Engineer: A methionine on one helix of our target, an M67 family metallopeptidase from Nitrospirota, meets both CDR1 and CDR3 of a nanobody binder.

The target is: MSKCDPSHFSAKLIIPGHFLTEIILHCQEQSPYEACGILAGKNNVVEKVFKMTNVEKSSVSYLMDSREQFIAMKEMSGLGLAMVAIYHSHPVSSAYPSPKDISLAFYPDTFHVIVSLASGAAVIKAFEIKDGVREIEIIETH

The starting nanobody is: QVQLQESGGGLVQAGGSLRLSCAASGNISTLGFMGWYRQAPGKEREFVAAILGNGGTEYADSVKGRFTISRDNAKNTVYLQMNSLKPEDTAVYYCASNFERYWGQGTQVTVSS

What surrounds that methionine?

Analyst: It is the target's Met73, in a largely hydrophobic patch with Phe70 and Met76 on the same helix and Tyr107 on a nearby loop. The binder's Phe33 and Phe99 both touch it. Numbering runs sequentially along each chain, with no antibody scheme. Every structure and every effect on binding here is computed, not measured.

Engineer: The first round swaps Tyr102Met in the binder's CDR3, where the tyrosine hydrogen-bonds to the target's Asp109. What happens?

Analyst: It ranks far worse than the start, and no reliable complex is predicted. Methionine has neither the ring nor the hydroxyl, so it probably cannot engage the aspartate as tyrosine does.

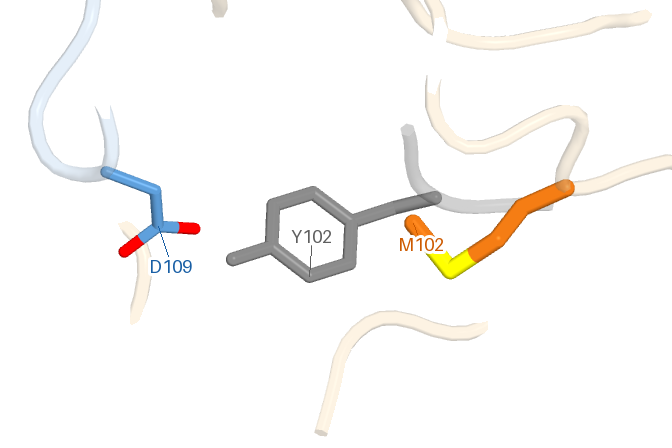
Tyr102Met beside the target's Asp109, with the old side chain gray, the new one orange and the target blue. Here and below, any dashes link polar atoms that lie close in one sampled model; the discussion ignores those that don't recur across predictions.

Engineer: And Asn98Thr? That CDR3 asparagine rests against the target's Tyr107.

Analyst: The variant comes out far behind in the prediction, with no trustworthy placement. Threonine is also polar, but it branches next to the backbone and lacks the amide, so shape may matter here.

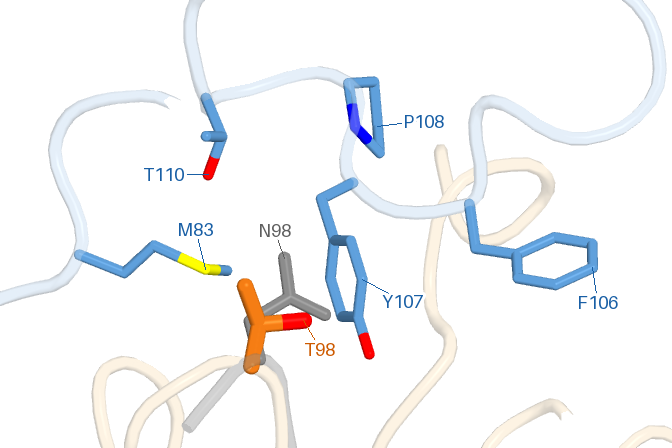
Asn98Thr laid onto the earlier design's pose, near the target's Phe106, Tyr107 and Thr110.

Engineer: Next is Arg101Val. The arginine lies against the target's Asp109 and hydrogen-bonds to its backbone.

Analyst: That design is far less likely to bind, by the model, and its position is uncertain. Valine presumably gives up the reach, the hydrogen bond and a positive charge beside an acidic residue.

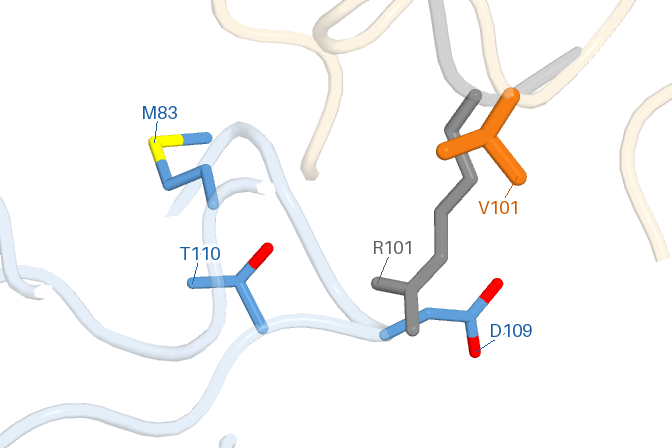
Arg101Val laid onto the earlier design's pose, with the target's Met83, Asp109 and Thr110.

Engineer: In CDR1, Gly32 only grazes the target's Phe106 and Tyr107. What does Gly32Asp do?

Analyst: The modelled interface deteriorates sharply, leaving no dependable pose. A carboxylate may be unwelcome beside those rings, or the loop may need glycine's flexibility.

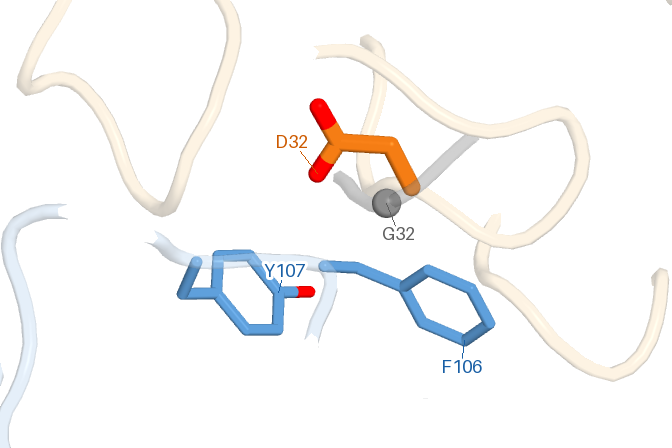
Gly32Asp next to the target's Phe106 and Tyr107.

Engineer: What about Tyr102Val, again replacing the hydrogen-bond partner of the target's Asp109?

Analyst: It is far inferior by the score, with no convincing complex. Both a flexible and a branched hydrophobic replacement lose, which suggests that tyrosine's ring, hydroxyl or both matter.

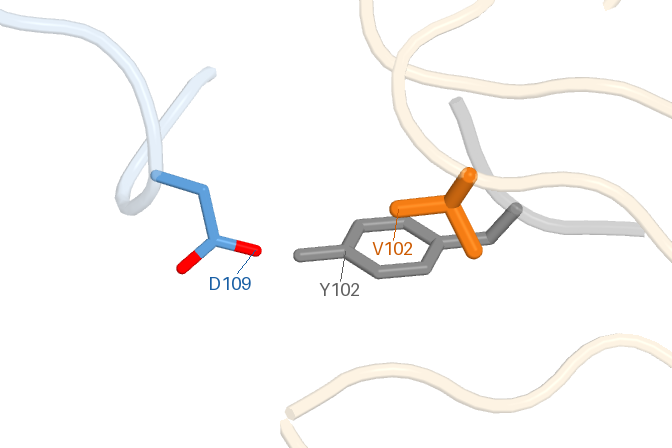
Tyr102Val beside the target's Asp109.

Engineer: Asn98Met puts a longer, nonpolar chain where asparagine meets the target's Tyr107. How does it fare?

Analyst: It ranks far worse, so the start remains the working design. The new contacts are unclear, but taken with threonine, this hints that the compact amide fits the space or supports the shape of CDR3.

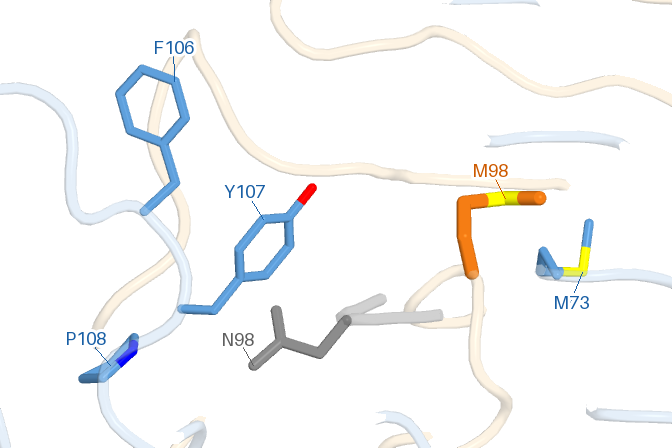
Asn98Met laid onto the earlier design's pose, near the target's Met73, Phe106 and Tyr107.

Engineer: In CDR2, Gly56 just brushes the target's Ser66. What comes of Gly56Ala?

Analyst: It comes out ahead in the prediction and becomes the working design. Alanine lightly touches the target's Ser66 and Phe70. The binder's Leu52 now reaches Phe70, its Asn98 hydrogen-bonds to Thr110, and its Tyr102 rests on Asp109. Meanwhile its Phe47 leaves Phe70 and its Asn54 leaves Leu63. The benefit may come from this resettling more than from the methyl's own contacts.

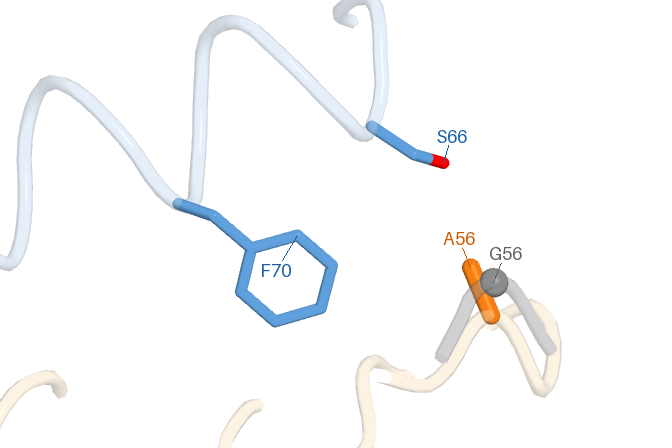
Gly56Ala with the target's Ser66 and Phe70.

Engineer: Nearby, the binder's Glu58 leans on the target's Phe70. How about Glu58Tyr?

Analyst: By the model, it is far less likely to bind. Tyrosine keeps the Phe70 contact and hydrogen-bonds to the target's Ser66 and the backbone of Arg67. The binder's Phe33 and Phe47 gain Phe70, and its Arg101 bonds to the Met83 backbone, while its Leu52 loses Phe70 and its Asn98 loses Thr110. These exchanges don't explain so large a drop.

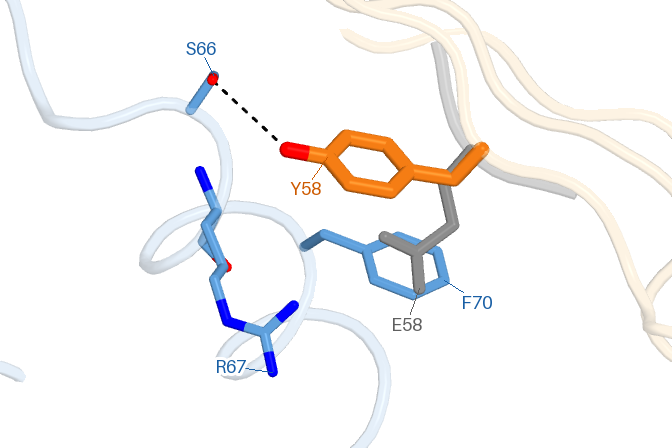
Glu58Tyr with the target's Ser66, Arg67 and Phe70.

Engineer: Then there is Ile28Lys in CDR1, where the isoleucine touches the target's Pro108.

Analyst: This ranks better and joins Gly56Ala in the working design. Lysine only skims the target's Lys130, and the binder's Asn98 loses its bond to Thr110, so the contacts offer no clear reason. A charged side chain may suit this edge, perhaps helped by the target's nearby Asp131.

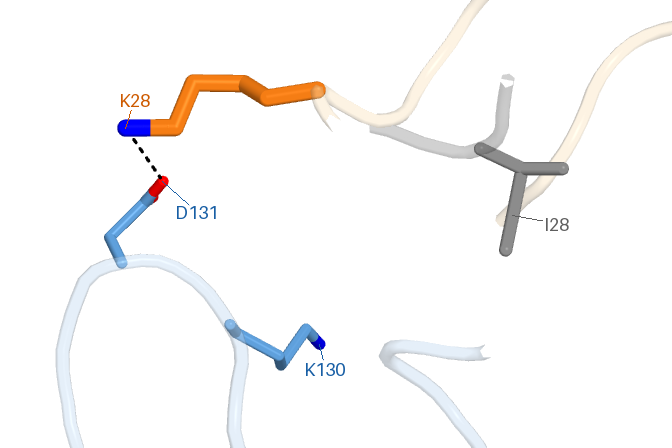
Ile28Lys, with the old binder laid onto the new pose, near the target's Lys130 and Asp131.

Engineer: The binder's Leu52 sits against the target's Ser66, Gln69 and Phe70. What does Leu52Met give?

Analyst: A design far inferior by the score. Methionine keeps only Ser66. The binder's Phe47 regains Phe70, and its Glu58 picks up Arg67 but loses a salt bridge to the target's Lys74. An unbranched chain seems to fit this stretch of helix poorly.

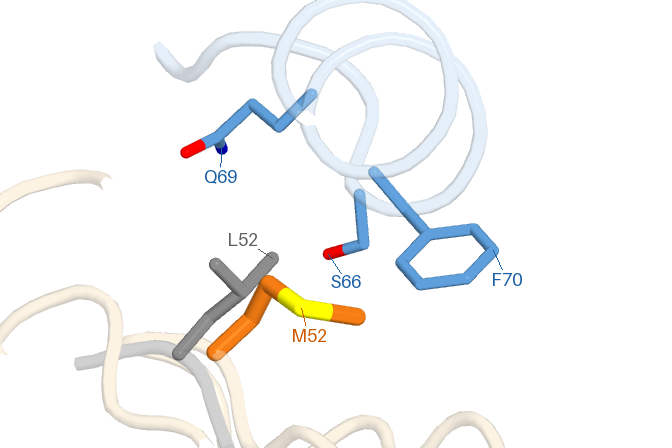
Leu52Met with the target's Ser66, Gln69 and Phe70.

Engineer: And Leu52Glu, facing those same residues?

Analyst: It falls far behind in the prediction, without a credible pose. Placing a charge against the target's Phe70 probably costs hydration with little in return.

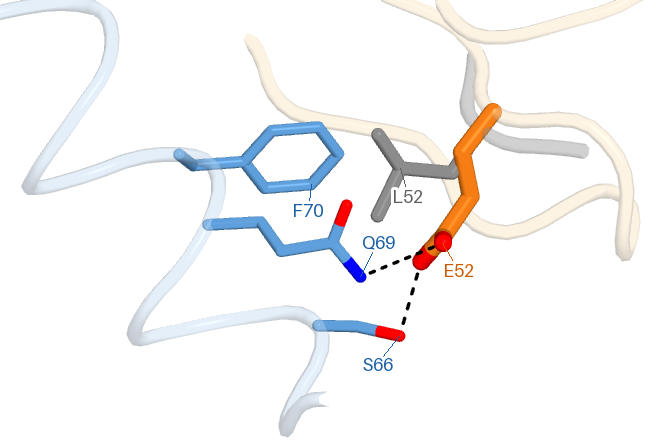
Leu52Glu near the target's Ser66, Gln69 and Phe70.

Engineer: Back in CDR3, Glu100 hydrogen-bonds to the target's Ser77. What happens with Glu100Leu?

Analyst: The modelled interface improves, and the working design takes up the swap. Leucine nestles against the target's Met73, Met76 and Ser77. The binder's Tyr37 also gains contact with Ser77, its Ala56 with Phe70 and its Glu58 with Lys74, though its Arg101 no longer lies against Asp109. Covering the methionines with a nonpolar chain is probably worth more than the lost hydrogen bond.

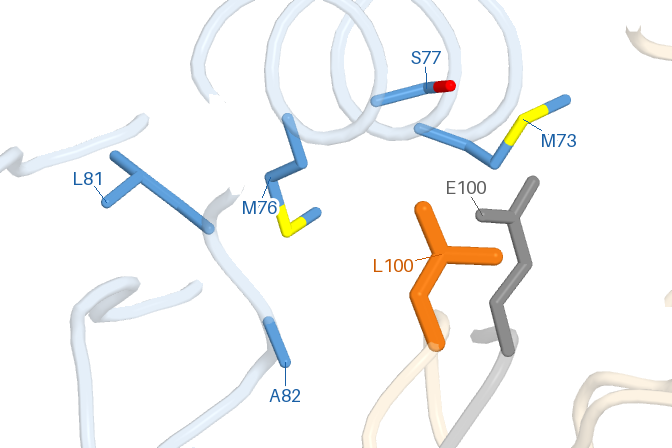
Glu100Leu among the target's Met73, Met76, Ser77, Leu81 and Ala82.

Engineer: Leu52Val shortens the side chain that meets the target's Ser66, Gln69 and Phe70. What is the effect?

Analyst: It ranks about level, so leucine stays. Valine keeps Gln69 and Phe70 but not Ser66, and the binder's Asn98 regains its bond to Thr110. A smaller branched chain apparently covers the part that matters.

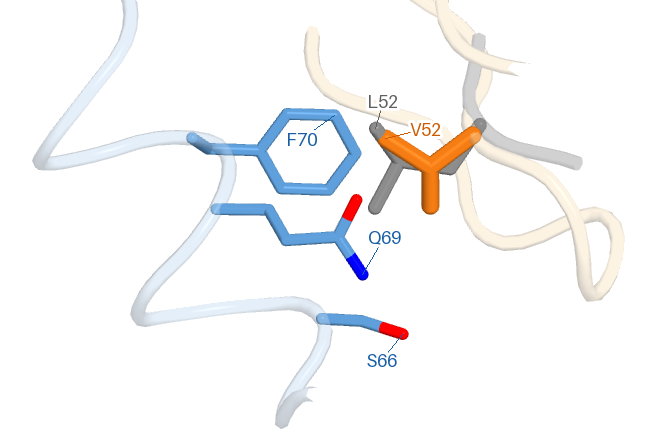
Leu52Val with the target's Ser66, Gln69 and Phe70.

Engineer: Ala50, also in CDR2, touches the target's Phe70. How does Ala50Leu do?

Analyst: It is far less likely to bind, by the model, and no reliable arrangement emerges. Alanine already reaches the ring, so leucine may crowd it.

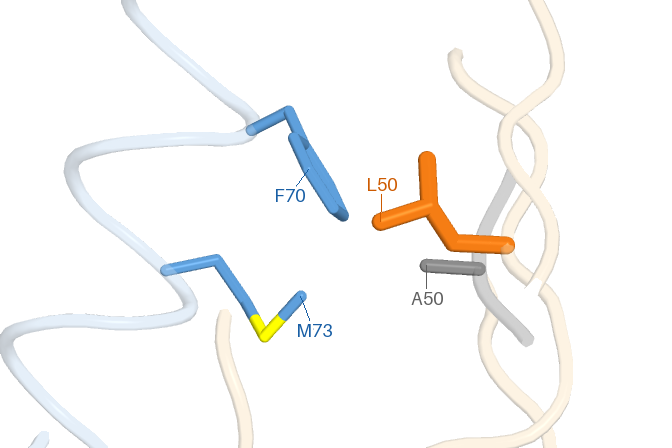
Ala50Leu beside the target's Phe70 and Met73.

Engineer: Leu52Ile moves the branch point of the residue touching the target's Ser66, Gln69 and Phe70. What follows?

Analyst: The prediction is essentially a tie, and the working design is unchanged. Isoleucine keeps the same partners, consistent with a preference for branched hydrophobic chains here.

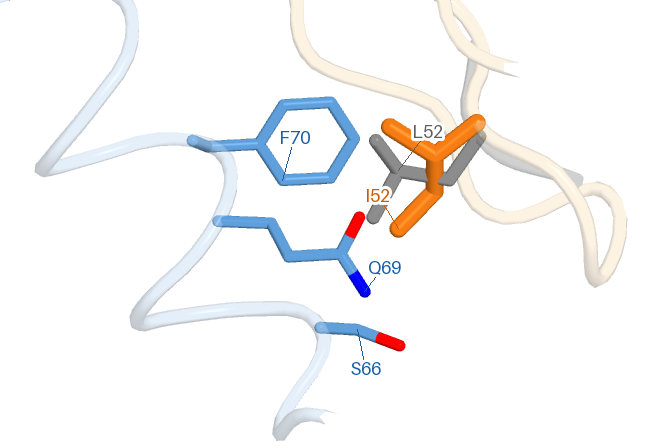
Leu52Ile with the target's Ser66, Gln69 and Phe70.

Engineer: What about Phe33Tyr in CDR1? The phenylalanine contacts the target's Met73 and Tyr107, and its backbone hydrogen-bonds to Tyr107.

Analyst: The modelled interface deteriorates greatly. Tyrosine keeps Met73 and the backbone bond but loses the packing against Tyr107. The binder's Tyr37 and Glu58 also lose their packing with the target's Ser77 and Lys74, respectively. The hydroxyl may lack room or a polar partner, nudging the binder aside.

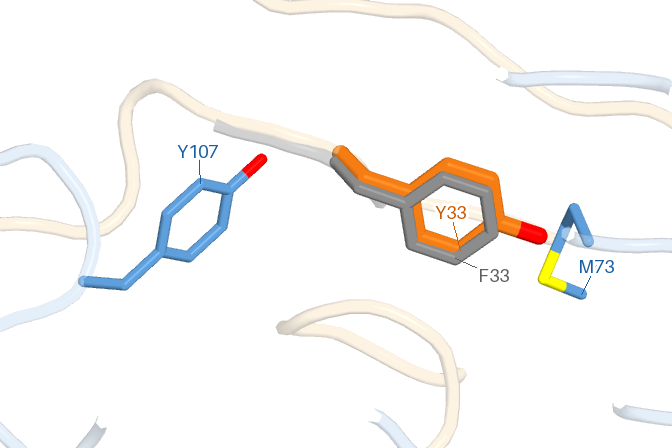
Phe33Tyr with the target's Met73 and Tyr107.

Engineer: Which design is best overall?

Analyst: The one carrying Ile28Lys + Gly56Ala + Glu100Leu. It ranks far better than the start, and its interface is predicted with confidence.

Its sequence is: QVQLQESGGGLVQAGGSLRLSCAASGNKSTLGFMGWYRQAPGKEREFVAAILGNGATEYADSVKGRFTISRDNAKNTVYLQMNSLKPEDTAVYYCASNFLRYWGQGTQVTVSS

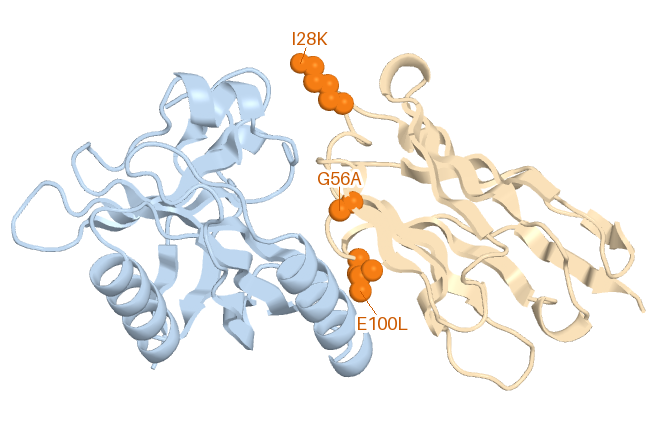
The whole final complex, target pale blue and binder pale orange, with the side chains from Ile28Lys + Gly56Ala + Glu100Leu as orange spheres.

Engineer: So what does this target want from a binder?

Analyst: The predictions favor nonpolar cover around the target's Met73, Met76 and Tyr107, supplied by the binder's Phe33, Phe99 and Leu100. Phe99 also reaches the target's Ile38 and pairs backbones with Met83, though no round tests it.

Along the helix near the target's Phe70, they favor a branched hydrophobic residue at binder position 52, alanine at 50 and 56, and glutamate at 58, which forms a salt bridge with the target's Lys74. Against the target's loop from Tyr107 to Asp109, they favor keeping the binder's Asn98, Arg101 and Tyr102. At the edge, binder position 28 does better with lysine than isoleucine.

They disfavor acids at binder positions 32 and 52, methionine at 52, extra bulk at 50, tyrosine at 33 or 58, and the nonpolar swaps tried at 98, 101 and 102. Hydrogen bonds alone are a poor guide: Glu58Tyr adds some and falls far behind in the prediction, while Glu100Leu gives one up and comes out ahead.